User: The target is a PIG-L family deacetylase from Nocardiaceae: MIDLDDEGTPAHLWTAWGAEHRALEIESCQRLVVVAPHPDDEILGAGGLIALARSNDIPVTVVIVTDGEGAYPGSASYTPRALASLRIEESRRAARVVGAQAPTRLGFPDGAVGSREDELTSALRGVLFRETGPDVWCATTWRNDGHPDHEAVGRATAAACTSSGATLLEFPVWMFQWAHPDDSVVPSDRARTLALPAKIVRTKLAAIDEYSSQTIAASTHPADRPILPPHVLERFAGRSETFFV

The starting binder is a nanobody: EVQLVESGGGLVQAGGSLRLFCAASGFTVSHYTMAWLRQAPGKRREWVADIFRLGFTFYADSVKDRFTISRDNAKNTVSLQMNSLKPEDTAIYFCARIYAAVIDFDLDDLDAPDYWGQGTQVTVSS

Where do they meet?

Reply: The modelled site is mostly helical. The binder's CDR2 lies along target residues A198 to I216 and reaches L233 and A237, while CDR3 touches the target around S55 and V97. Binder framework residues W47 and D50 meet target R202. Numbering is sequential along each chain, not an antibody scheme. All structures and outcomes here are computed, with no experiment behind them.

User: Binder F52 rests against target R202, L205, A206 and D209, and binder I103 against target V97 and T203. How does F52T with I103L affect recognition?

Reply: Predicted recognition suffers greatly, so the starting sequence remains the working design. No reliable pose emerges. Threonine may be too small to replace the ring, though the two substitutions aren't separated here.

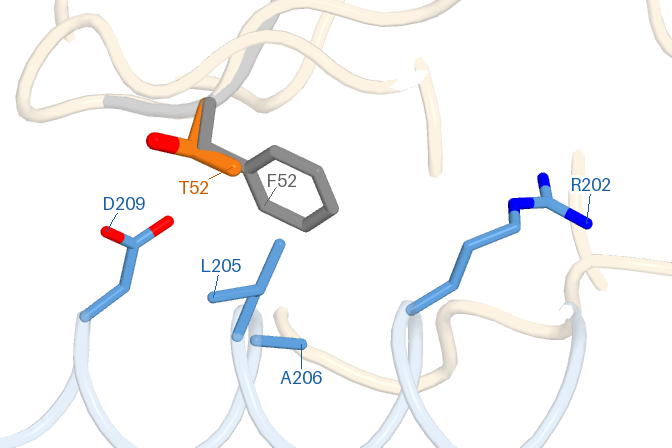
F52T laid onto the earlier pose by target R202, L205, A206 and D209, with the old side chain gray, the new one orange and target residues blue. In every panel, a dashed line is a polar contact in that particular model; some don't hold up in repeat predictions, and the text doesn't count them.

User: In CDR3, D108 grazes target K199, and D109 has no lasting contact. Does the binder attach better after D108Q and D109L?

Reply: No, it is predicted to attach far less well, and it cannot be placed with confidence. Removing negative charge near a target lysine may matter, but the sparse contacts don't explain so large a drop.

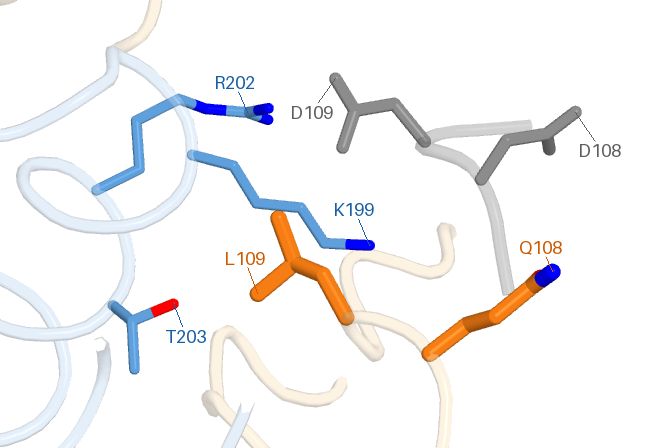
D108Q and D109L laid onto the earlier pose, near target K199, R202 and T203.

User: Which way does affinity move with F52W and A100R? The first replaces that same ring, the second a CDR3 alanine that brushes target V97 and E210.

Reply: Sharply downward in the prediction, with no dependable pose. Both side chains grow, so crowding at either position is plausible.

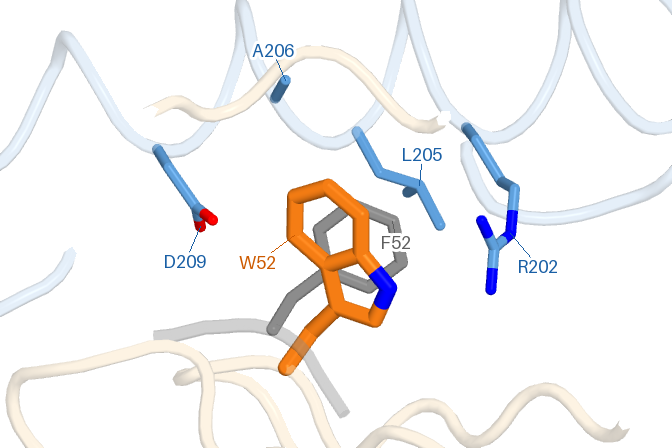
F52W with target R202, L205, A206 and D209.

User: Binder R53 hydrogen-bonds to target D209 and forms salt bridges with it and E210. Binder A101 skims target R96 and V97. R53L with A101R: gain, loss or wash?

Reply: A large predicted loss, without a trustworthy pose. Leucine cannot pair with the acidic residues, and the new arginine may sit poorly beside target R96. Either could be responsible.

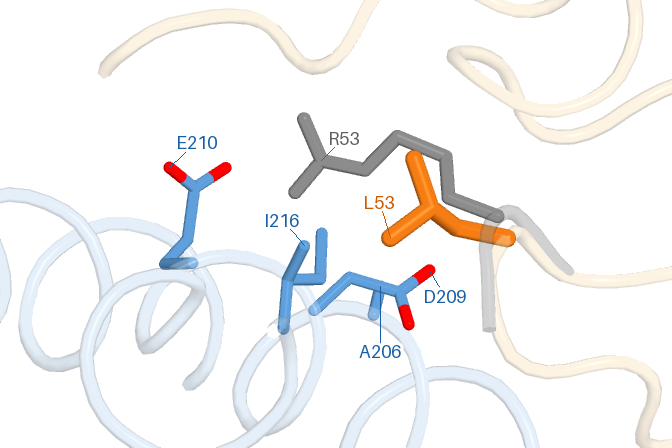
R53L with target A206, D209, E210 and I216.

User: In CDR2, F58 lies against target A198, V201, R202 and R239. What does F58I do to recognition?

Reply: Predicted recognition improves, and this variant becomes the working design. Isoleucine keeps target V201 and R202, while binder W47 picks up target A198. Binder R53 loses its salt bridge to target E210 and a backbone hydrogen bond to D209, and binder L54 leaves target I208. A smaller hydrophobic side chain may let the framework settle closer, though the contacts alone don't explain the gain.

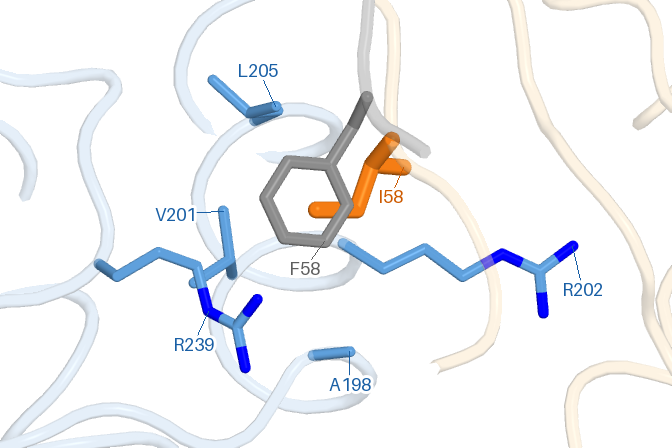
F58I with target A198, V201, R202, L205 and R239.

User: Binder R53 still forms a salt bridge with target D209 and bonds to its backbone. Binder F56 touches target L205, L233 and A237. Is attachment better with R53H and F56I?

Reply: No, it is predicted to be much poorer. Histidine hydrogen-bonds to target D209 and touches I216, but the salt bridge is gone. Isoleucine misses target L205, and binder F52 loses target R202. Lost charge pairing and thinner packing may both contribute.

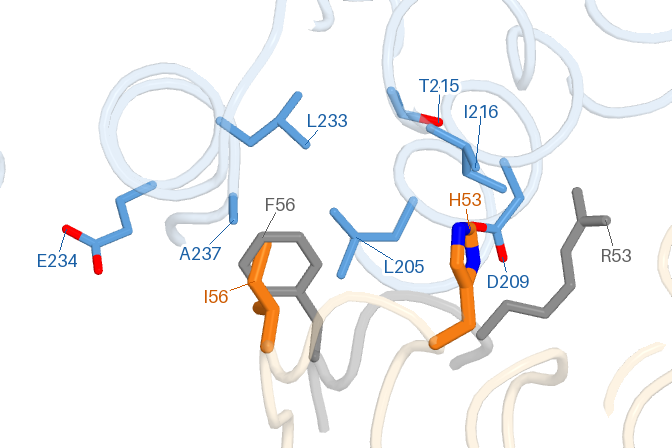
R53H and F56I with target L205, D209, I216, L233 and A237.

User: In the working design, L54 touches target T215, and I103 touches target V97. Where does affinity go with L54Y and I103L?

Reply: Upward, by prediction, and both are carried forward. Tyrosine lies against target I208, D209, T215 and L233, hydrogen-bonds to the backbone of L205, and bonds to D209 through its own backbone. The new leucine meets target A206, while binder F56 gains target P230 and binder I58 gains target L205. The tyrosine's broader fit is a plausible cause, but neither substitution is isolated.

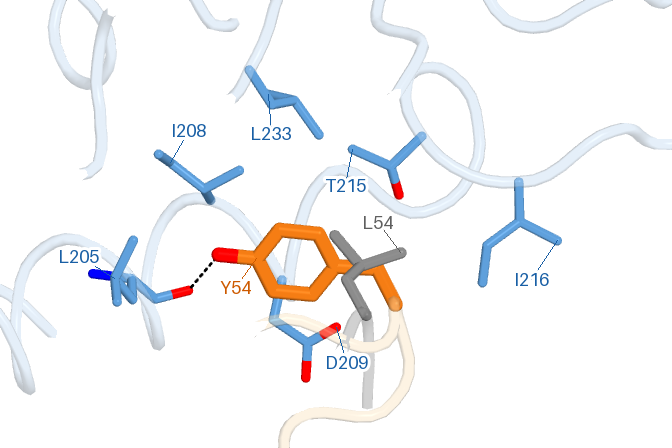
L54Y with target L205, I208, D209, T215 and L233.

User: Y54L takes out that tyrosine, and F52T replaces the ring now on target L205, A206 and D209. Together, are they a gain, loss or wash?

Reply: A predicted loss. Threonine keeps only target L205, and leucine only target T215. Binder T33 also loses a hydrogen bond to target D209. Some packing appears elsewhere, but it probably cannot offset the looser hold around that aspartate.

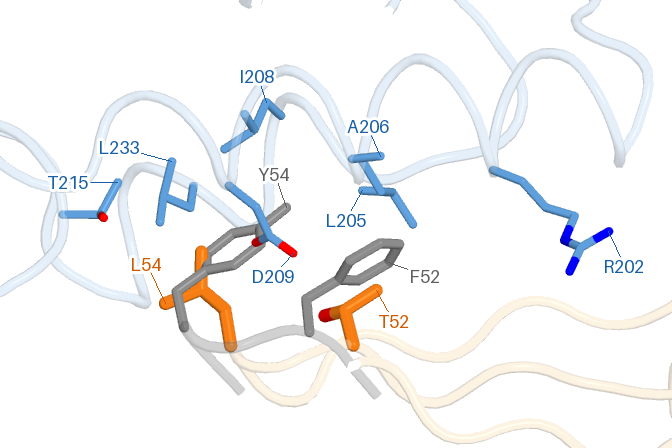
F52T and Y54L with target L205, A206, I208, D209, T215 and L233.

User: T33, in CDR1, hydrogen-bonds to target D209, and binder Y54 spans target I208, D209, T215 and L233. How does recognition respond to T33F with Y54T?

Reply: It is predicted to improve, and both join the working design. Phenylalanine sits on target A206. Threonine keeps the backbone bond to target D209 and still touches T215 and L233. Binder F52, I58 and A100 gain target R202, A198 and V97 respectively, although binder R53 loses its salt bridge and the contacts of F56 with target P230 and I58 with target L205 lapse. The new packing may outweigh those losses, but the credit belongs to the pair.

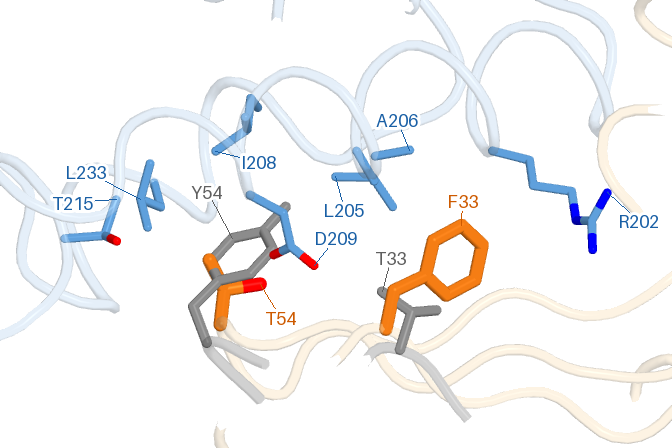
T33F and Y54T with target L205, A206, D209, T215 and L233.

User: Binder A101 now touches target R93 and bonds through its backbone to target R96. Binder F52 again covers target R202, L205, A206 and D209. Do F52S and A101V give better attachment?

Reply: No, predicted attachment is weaker, and the pose shifts. Serine only grazes target L205 and D209, while valine moves to target R202 and A206. Binder F33 reaches target R202 and L205, perhaps partly standing in for the missing ring.

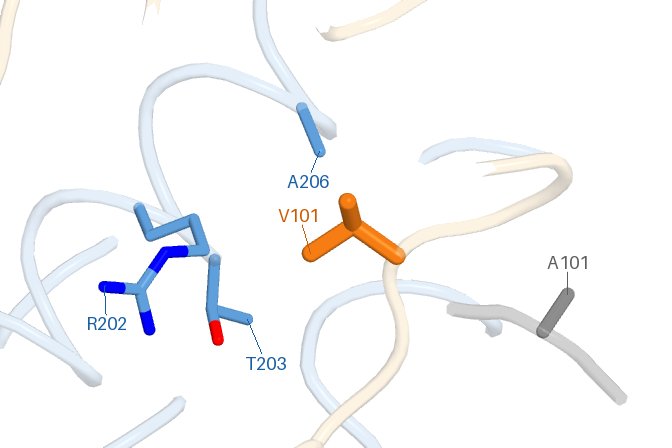
A101V near target R202, T203 and A206, with the old binder laid onto the new pose.

User: In CDR3, L110 leans on target R202. Which way does affinity move with L110E plus A101I, which replaces the alanine by target R93 and R96?

Reply: Computed affinity moves downward. Glutamate finds no stable partner, despite the nearby arginine. Isoleucine touches target V97 and R202 in place of the alanine's contacts, and binder A100 loses target V97. Extra bulk may displace the loop, and losing the leucine's packing could add to the cost.

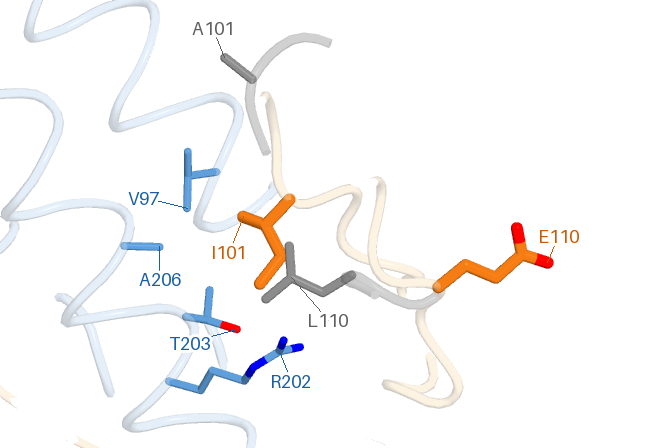
A101I and L110E near target V97, R202, T203 and A206, with the old binder laid onto the new pose.

User: And A101V alone, at that same alanine: gain, loss or wash?

Reply: A predicted loss. Valine touches target V97 but gives up R93 and the backbone bond to R96. Binder R53 regains its salt bridge to target D209, which isn't enough. This suggests that a small side chain lets the loop's backbone approach the helix.

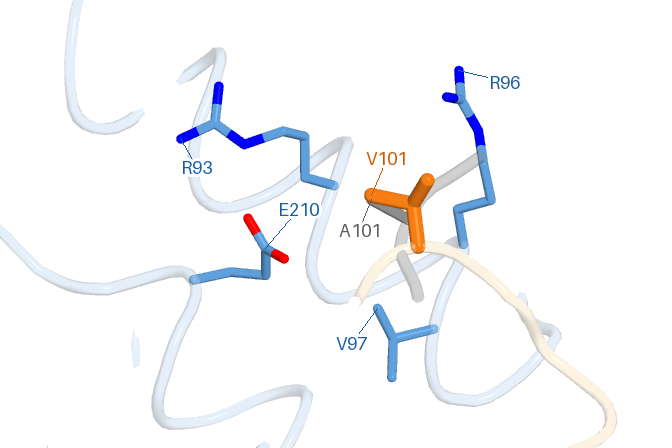
A101V with target R93, R96, V97 and E210.

User: Neither T57 in CDR2 nor A112 in CDR3 keeps in contact with the target. What is the effect of T57A and A112E on recognition?

Reply: Predicted recognition looks essentially the same, and the working design is unchanged. Neither new residue engages the target, which probably explains it.

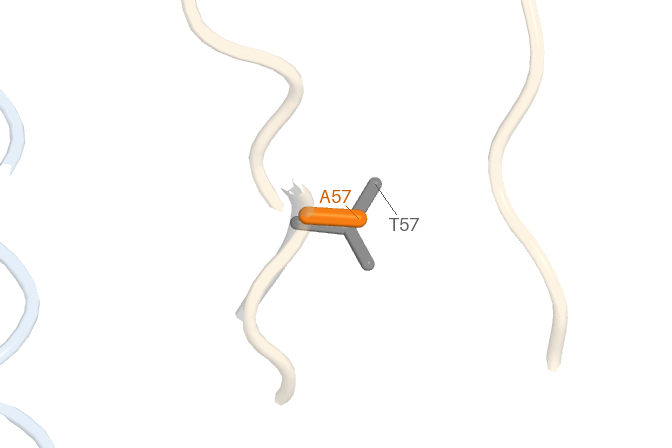
T57A, with no target residue close enough to draw.

User: Does the binder attach better with F52S alone, replacing the ring on target R202, L205, A206 and D209?

Reply: No, it is predicted to attach far less well. Serine scarcely reaches target L205 and D209, and binder T54 loses its backbone bond to the latter. Binder F33 and I58 pick up target L205 without rescuing the variant. The ring probably both covers the helix and steadies CDR2.

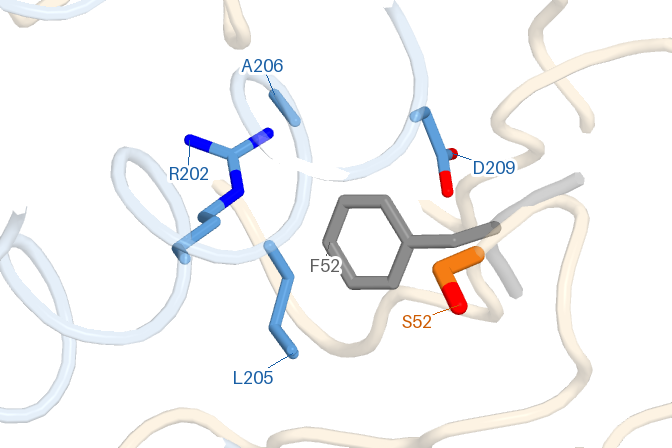
F52S with target R202, L205, A206 and D209.

User: In CDR3, L107 nestles against target S55, K199 and I200. Where does affinity go when L107P accompanies the same ring removal, F52S?

Reply: Predicted affinity falls steeply. Serine only brushes target D209, and proline makes no lasting contact. Binder T54 loses its backbone bond, and binder A100 and A101 lose target V97 and R93 respectively. Proline may reshape the loop, but F52S alone is already very costly, so proline's share is unclear.

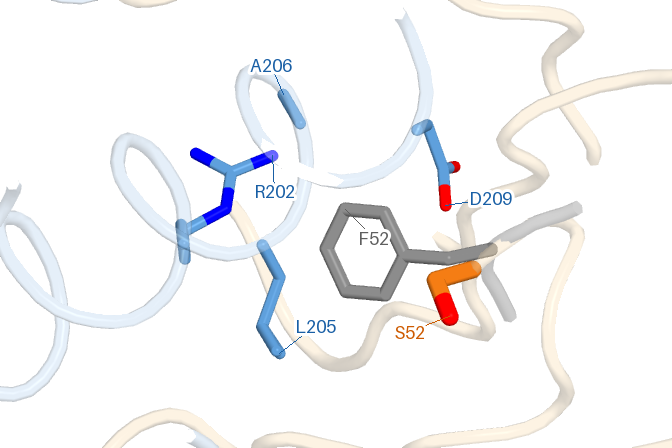
F52S in the paired variant, with target R202, L205, A206 and D209.

User: Which design comes out best overall?

Reply: The one carrying T33F, L54T, F58I and I103L. It has a confidently modelled interface and is predicted to bind far better than the start: EVQLVESGGGLVQAGGSLRLFCAASGFTVSHYFMAWLRQAPGKRREWVADIFRTGFTIYADSVKDRFTISRDNAKNTVSLQMNSLKPEDTAIYFCARIYAAVLDFDLDDLDAPDYWGQGTQVTVSS

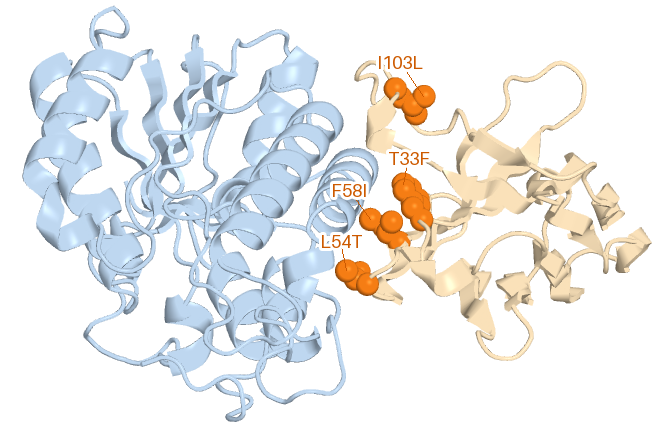
The whole final complex, with the target pale blue, the binder pale orange and side chains that differ from the start as orange spheres.

User: What does this target want from a binder?

Reply: The predictions favor hydrophobic cover along the target helix bearing R202, L205 and A206, with polar partners for its charged residues. Single substitutions give the clearest evidence, supporting phenylalanine over serine at binder position 52, isoleucine over phenylalanine at 58, and alanine over valine at 101, beside target R93 and R96. Binder F33, T54 and L103 are favored only as members of pairs.

In the best model, binder D50 and D108 pair with target R202 and K199 respectively, and binder R53 and T54 hydrogen-bond to target D209. Binder W47, F56, F105, L107 and L110 supply the surrounding packing.

The predictions argue against shrinking binder F52 or enlarging A101. Paired variants also caution against tryptophan at 52 and against replacing binder R53, F56, L107, L110 or the aspartates at 108 and 109. They don't require every salt bridge to be kept, since two favored variants each give one up.